Redesigning a minibinder against a bacterial Nudix hydrolase domain protein

The target was a bacterial protein containing a Nudix hydrolase domain. The site spanned strands, loops and helices, mixing exposed aromatic side chains with charged patches. All structures and binding outcomes here came from computer prediction, and none was measured in an assay.

Target sequence: MQMKLRTNVFDLWVFHKEKVEPEYLLFHTSQEKADKWFKGGRFWQNPGEFIADGEEVIDAIKRCLRDLNLTYKHIWVAEHTYIIYNSRRKNIEIIPVFAAEVEKKDEIPLSWENSEWGWYTADEVLKRIKFRGLKDGLHWTREYISENSAPLQELMLE

Starting binder sequence: MFRTHSNRSAIKELAELLEESDDPGERAFLIEVLQEVLDWMEKNNASEEFIEMAKSVLRKYGVDVN

Predicted structure:
């Protein structure tokens, strides 16, 4: 049998610029999810989400931000798409990367999946994330969007 | 990787895995995880939308939920 290709997910780098350096939203795996899903492994990750059947990607991004109680200023294409093998699903995922500039919030809703959240500078993010796909996504988000004084307007979705 | 951060995303991922699975043991495990997600949401006063999403999936697989 051929491996399936999954194209209904995306990564979202959520950041604010209310301080000298941009800070990015991360979530840390809850112990409950880690025990059930990752053999105890816990990870820091950026927000990610599904695109529902018949849903446009921009609307899925807005829904993701709404679920986090966040008010966006701009939504961007981060000029990056990447490919992974998902061992749980036994498939290939093609994952476009987006970025959202938001108003900083002091409370972010948690879920069963995550026990902790935080706003982190890029250096603090790089000390926390482990996966190459996330590191690459942060790199391109910084270069084209969050640390760019004049982002390409073609990358702005809203 | 399990690329979700919200209860909505967790429920959708579990529902998709359940739909794709032919293995009774895997299905039982996925149902157990979804029941844990539902329990968490009820204890933490998650939105009624997410709670009903989880219950709807569980009912599809024969789990009695209110």
């Amino acid at each position: 049998m051929q491996m399936k290709l999954r194209t209904n997910v995306f990564d979202l780098w959520v950041f604010h610029k209310e301080k000298v350096e941009p800070e990015y939203l991360l979530f840390h795996t809850s112990q409950e999810k880690a025990d059930k899903w990752f053999k105890g492994g816990r990870f820091w990750q950026n927000p990610g989400e599904f695109i529902a059947d018949g849903e446009e990607v921009i609307d899925a991004i807005k829904r993701c931000l709404r679920d986090l109680n966040l008010t966006y200023k701009h939504i961007w294409v981060a000029e990056h798409t990447y490919i992974i093998y998902n061992s749980r699903r036994k498939n290939i995922e093609i994952i476009p990367v987006f970025a959202a500039e938001v108003e900083k919030k002091d409370e972010i809703p948690l879920s069963w999946e995550n026990s902790e959240w935080g706003w982190y500078t890029a250096d603090e993010v790089l000390k926390r994330i482990k996966f190459r796909g996330l590191k690459d996504g942060l790199h391109w988000t910084r270069e084209y969007i969050s640390e760019n004084s004049a982002p390409l307007q073609e990358l702005m979705l809203e | 990787m399990f690329r979700t951060h919200s209860n909505r995303s967790a429920i959708k991922e579990l529902a998709e895995l359940l739909e794709e699975s032919d293995d009774p043991g895997e299905r039982a495990f996925l149902i157990e995880v979804l029941q844990e997600v539902l329990d968490w949401m009820e204890k933490n006063n998650a939105s009624e939308e997410f709670i009903e999403m989880a219950k709807s999936v569980l009912r599809k697989y024969g789990v009695d939920v209110n």

The 66-residue binder began with its N-terminal loop against the target, helix 1 across target F50, and helix 2 on target W37 and W112. Each trial was compared with the template, meaning the best design so far, and only improvements were carried forward. Replacements always refer to the binder.

Trial 1, E13R in helix 1, left predicted affinity about the same. The glutamate had formed salt bridges with target R6 and R89, whereas arginine put a like charge near R6. It still packed on target F50, and contacts shifted in the binder's N-terminal loop, which may have offset the loss.

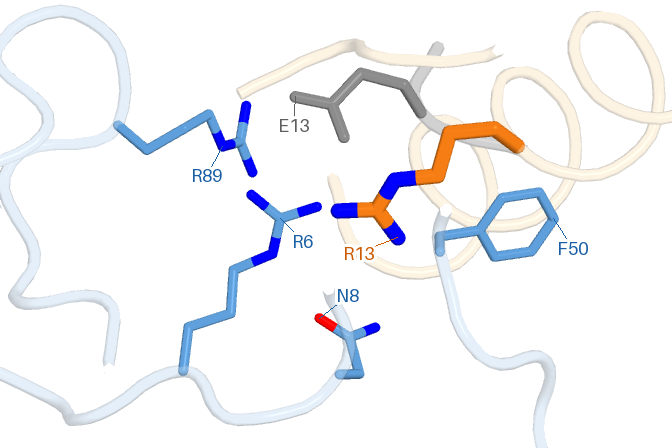
E13R with target R6, F50 and R89, showing the old side chain in gray, the new one in orange and the target in blue. In every panel, a dashed line is a polar contact in that particular model; the text follows the consensus of the predictions, so the two can differ.

In trial 2, R3Q in the N-terminal loop was expected to make little difference. Arginine had paired with target D11 and contacted Y82 and I95, while glutamine simply rested on target Q45. The original contacts therefore seemed dispensable.

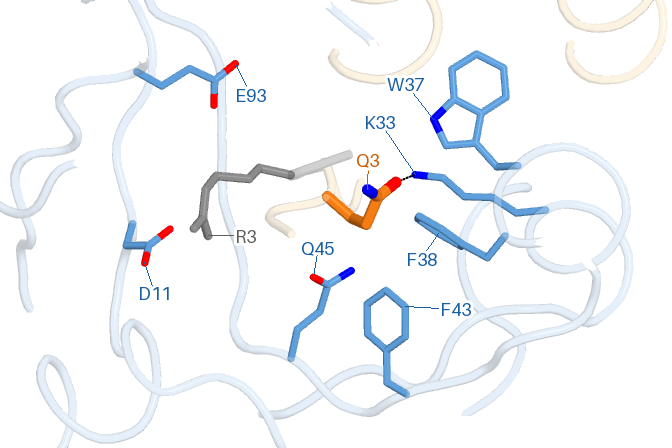
R3Q with target D11, Q45 and E93.

Trial 3, S47K in the loop before helix 3, was predicted to bind better and became the template. Serine had made no lasting contact, and lysine only brushed target R66, D67 and N69. Attraction to D67 was plausible, but such faint contacts did not establish the cause.

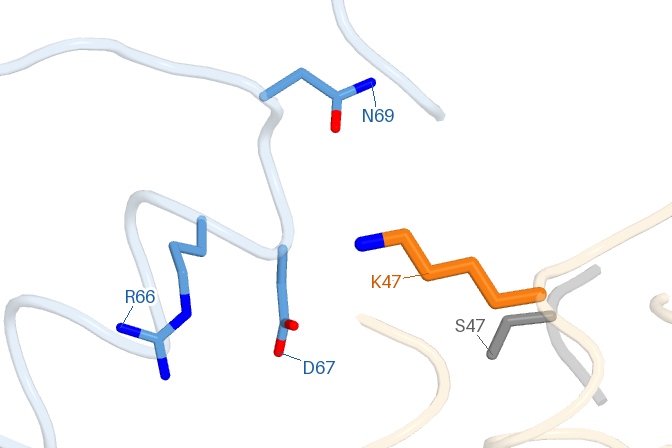
S47K with target R66, D67 and N69.

With F2R and T4G in trial 4, predicted affinity increased, and both were kept. Arginine gave up the phenylalanine's packing on target K33, W37 and E113, and glycine, like threonine, hardly met the target. Backbone hydrogen bonds appeared from binder M1 to target K33 and from binder A10 to target E113. The loop may have settled more comfortably, though neither replacement was tested alone.

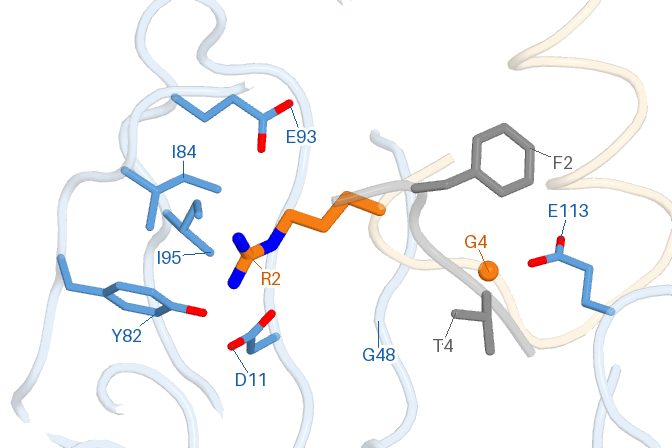
F2R and T4G with target G48, I84 and E113.

Trial 5 combined L30F and V37A in helix 2 with K47R, and predicted binding hardly moved. Positions 30 and 37 still packed on target W37 and W112, respectively, suggesting some latitude in size. The arginine gained a salt bridge to target D67, with no net benefit to the set.

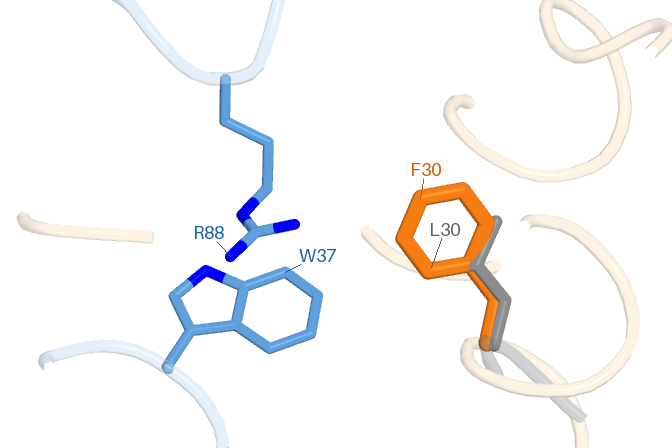
L30F with target W37 and R88.

Trial 6, with H5T in the loop and R8F and S9A in helix 1, was expected to be a stronger binder and became the template. Threonine kept the histidine's packing on target F27 and P47, added Q45, and made new backbone hydrogen bonds to target G48 and S111. Phenylalanine surrendered a salt bridge to target D67, but removed a like charge beside R63 and packed on target F50, A52 and R63. Alanine lost the serine's hydrogen bond to target E113 and stayed on the target's F50 ring. A closer-fitting loop and a less polar helix face could both have contributed.

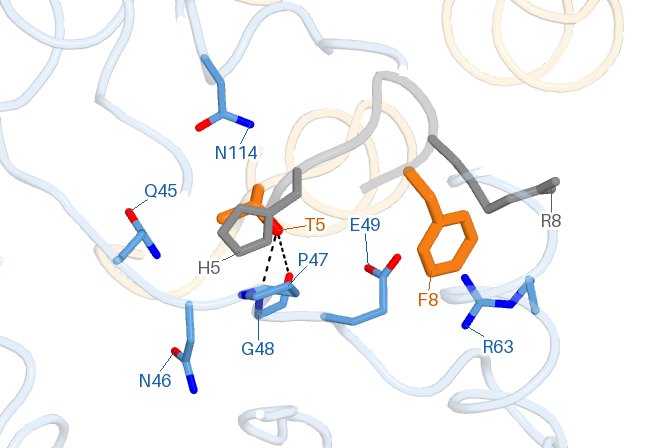
H5T and R8F with target Q45, P47, G48 and R63.

F50I in helix 3, trial 7, had no clear effect on predicted affinity. The phenylalanine had leaned on target D67, and isoleucine made no steady contact, so that packing apparently added little.

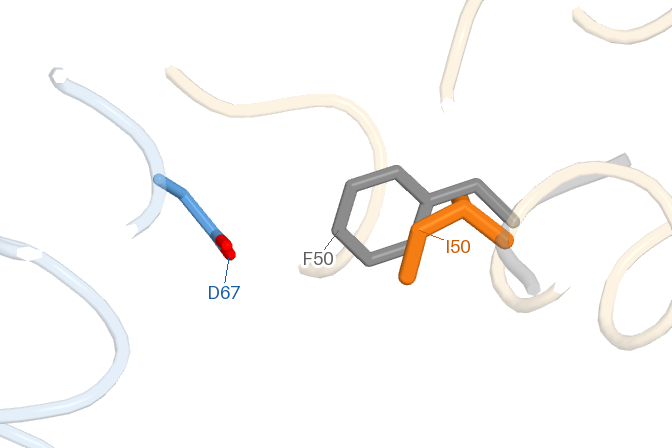
F50I with target D67.

In trial 8, L17V in helix 1 and E32K in helix 2 were predicted to bind about as well as the template. Valine retained the leucine's contacts with target W37 and R89. Lysine lost the salt bridge to target K36, while binder R3 gained one to target E93, possibly compensating.

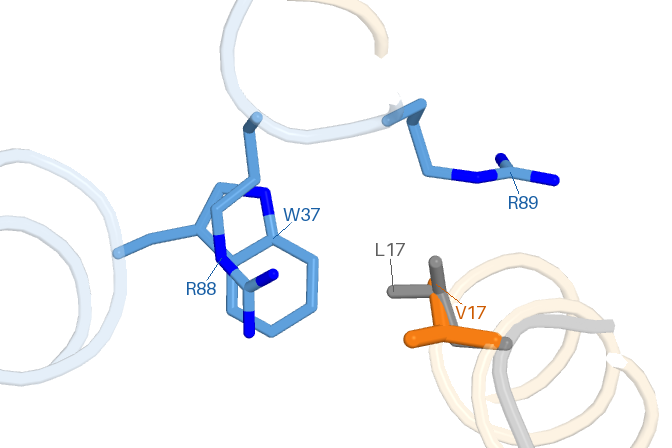
L17V with target W37, R88 and R89.

Trial 9, A10V in helix 1, was expected to hurt. Both residues packed on target W112 and E113, but with valine the backbone hydrogen bond to E113 disappeared, as did the bond from binder N7 to the target W112 backbone. The branched side chain probably needed more room than this spot offered.

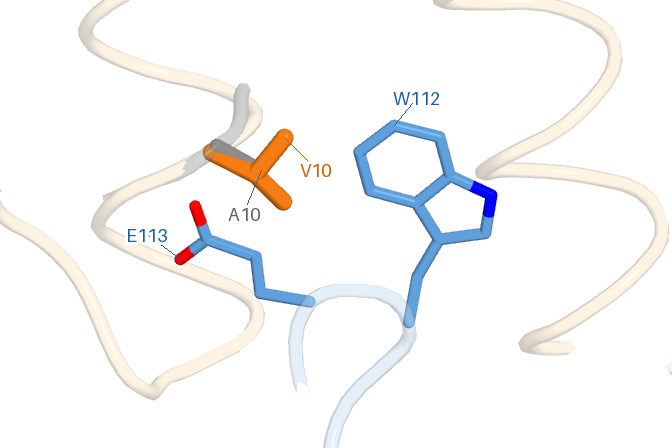
A10V with target W112 and E113.

Predicted affinity increased with L17M and F50Y in trial 10, making this the new template. The flexible methionine touched target R88 as well as W37 and R89. Tyrosine kept the ring against target D67 and added a hydrogen bond, as suits a hydroxyl near a carboxylate. Either replacement could have supplied the gain.

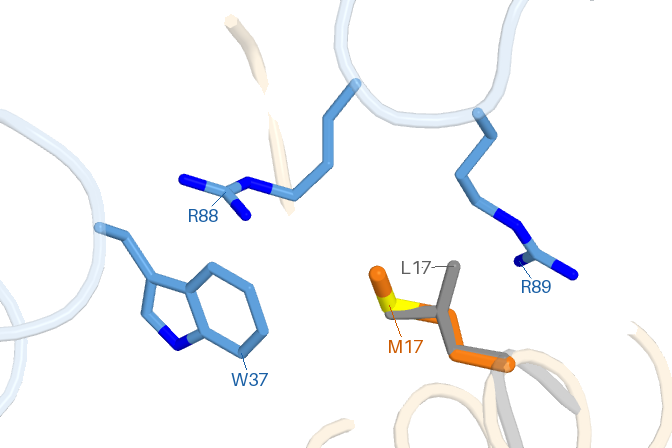
L17M with target W37, R88 and R89.

Trial 11 brought together F8Y, E32K and Y50L, and was predicted to bind worse. Tyrosine at position 8 kept the phenylalanine's contacts and added target E49. Lysine turned the salt bridge with target K36 into a like-charge pairing, and leucine lost hold of target D67. Since E32K had been tolerated in trial 8, losing the bond to D67 was a reasonable but unproven explanation.

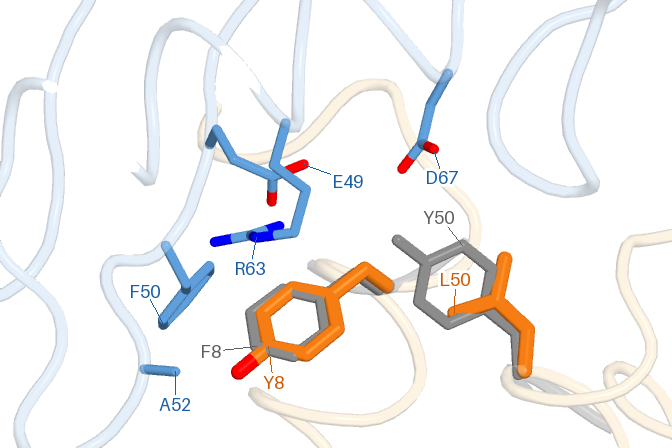
F8Y and Y50L with target E49, F50, R63 and D67.

With S6A and A9V in trial 12, predicted affinity decreased sharply. Alanine at loop position 6 could not make the serine's hydrogen bond to target E49, and valine now pressed on E49 as well as target F50. Binder T5 also lost its backbone pairing with target G48. The missing hydroxyl, the extra bulk or both may have dislodged the loop.

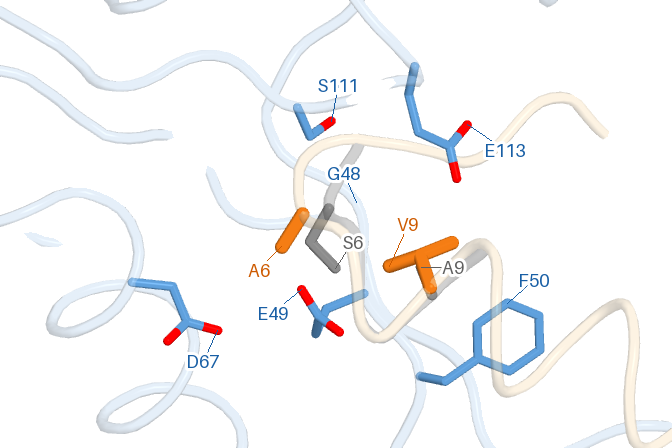
S6A and A9V with target G48, E49 and F50.

Trial 13, E32D, was expected neither to help nor to hurt. The shorter acid preserved the salt bridge to target K36.

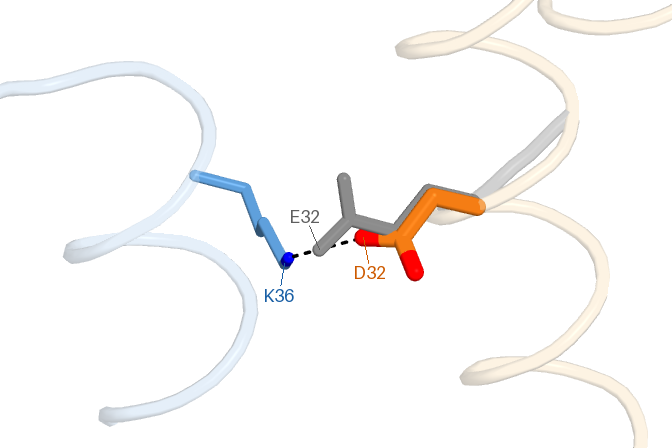
E32D with target K36.

Trial 14 paired N7R at the start of helix 1 with M17L, and was expected to be a much weaker binder. Asparagine had hydrogen-bonded to the target W112 backbone, whereas arginine bonded to that of L110. Binder G4 and T5 lost backbone bonds to target K33, G48 and S111. Leucine touched the same residues as methionine and had served in earlier templates, so N7R was the likelier cause.

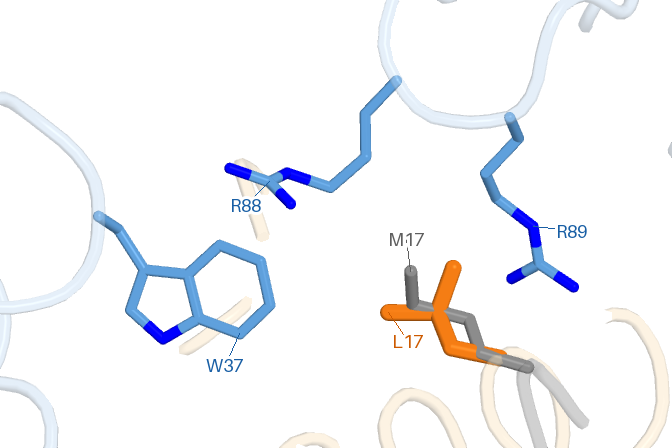
M17L with target W37, R88 and R89.

F8L, E13Y and E36N, in trial 15, were predicted to bind far worse. Leucine lost the ring's packing on target F50 and A52. Tyrosine traded the salt bridge to target R89 for packing, and asparagine in helix 2 swapped a salt bridge to target K36 for a hydrogen bond to target E32. Binder K12 also let go of target D53. Position 13 had tolerated charge reversal earlier, which tentatively pointed to the other replacements or to accumulated losses.

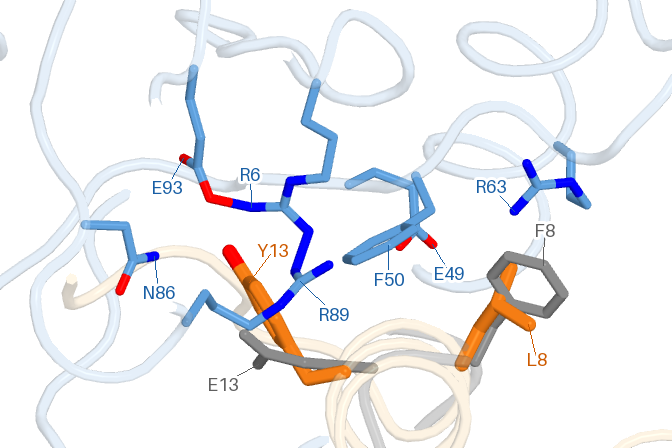
F8L and E13Y with target R6, F50, R63 and R89.

In trial 16, F29Y in helix 2 left predicted binding essentially unchanged. Tyrosine still packed on target K36 and hydrogen-bonded to its backbone, but lost the phenylalanine's contact with target W37, perhaps an even trade.

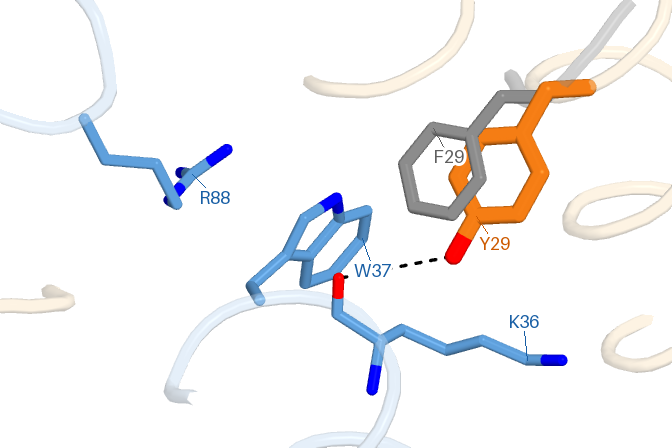
F29Y with target K36 and W37.

Trial 17 reversed charges in helix 1 with K12E and E16R, and predicted affinity decreased. Position 12 lost its salt bridge to target D53 and most of its packing on target F50. Arginine at 16 picked up D53, but forfeited the bridges to target R6 and R89 and brought positive charge near R6. The original arrangement apparently matched the target's charges better.

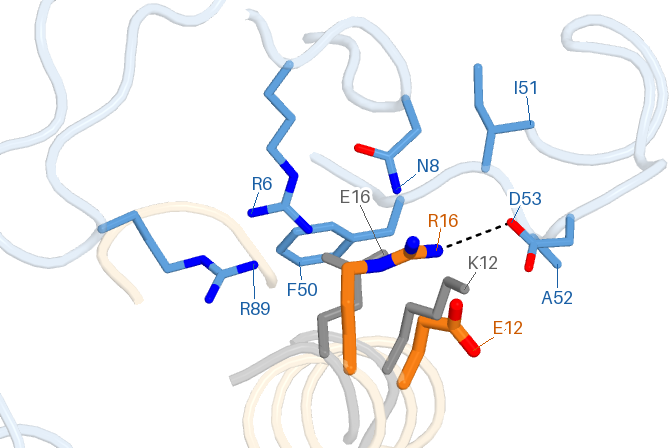
K12E and E16R with target R6, D53 and R89.

Trial 18, with R2W, E20N and E32V, was predicted to bind much like the template. Where arginine had only grazed the surface, tryptophan packed on target V9, G48, E49, F50 and I95 and hydrogen-bonded to D11. Positions 20 and 32 lost their salt bridges to target R89 and K36, so gains and losses may have cancelled.

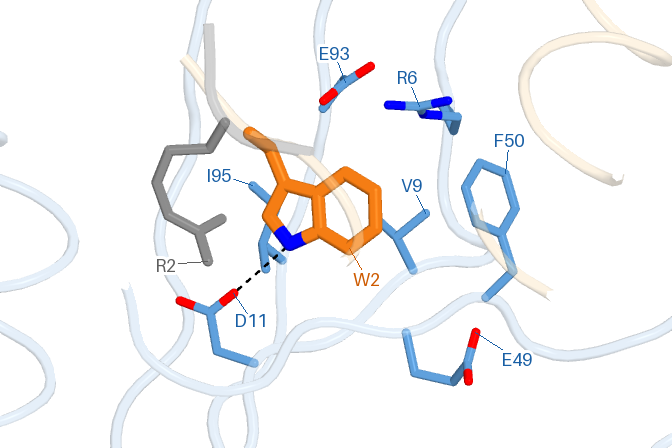
R2W with target V9, D11, F50 and I95.

The best design overall came from trial 10 and carried F2R, T4G, H5T, R8F, S9A, L17M, S47K and F50Y. It was predicted to bind far better than the start, with a confidently modelled interface.

Final binder sequence: MRRGTSNFAAIKELAEMLEESDDPGERAFLIEVLQEVLDWMEKNNAKEEYIEMAKSVLRKYGVDVN

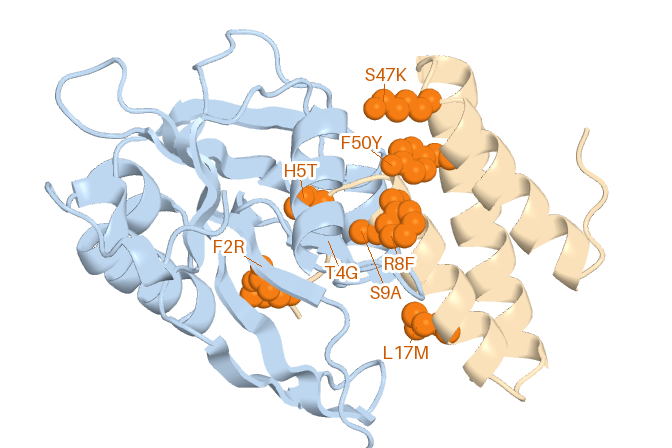
The final complex, with the target in pale blue, the binder in pale orange and side chains that differ from the start as orange spheres.

For this target, the predictions favored a close fit where the binder's N-terminal loop entered helix 1. That meant threonine at 5 against target G48, short polar residues at 6 and 7 bonding to target E49 and the W112 backbone, phenylalanine at 8 on target F50, and alanine at 9 and 10. Hydrophobic side chains at binder 14, 17, 29, 30, 33, 37 and 40 covered target W37 and W112, with some freedom in size at 17, 30 and 37.

Around that core, the predictions favored lysine at 12 facing target D53, glutamate at 16 facing target R6 and R89, and lysine at 47 and tyrosine at 50 near target D67. Binder positions 3, 13 and 32 were more forgiving. The clearest thing to avoid was valine at 10. Evidence from combined replacements also argued against extra bulk at 7 or 9, removing the hydroxyl at 6 or the ring at 8, and reversing the charges at 12 and 16.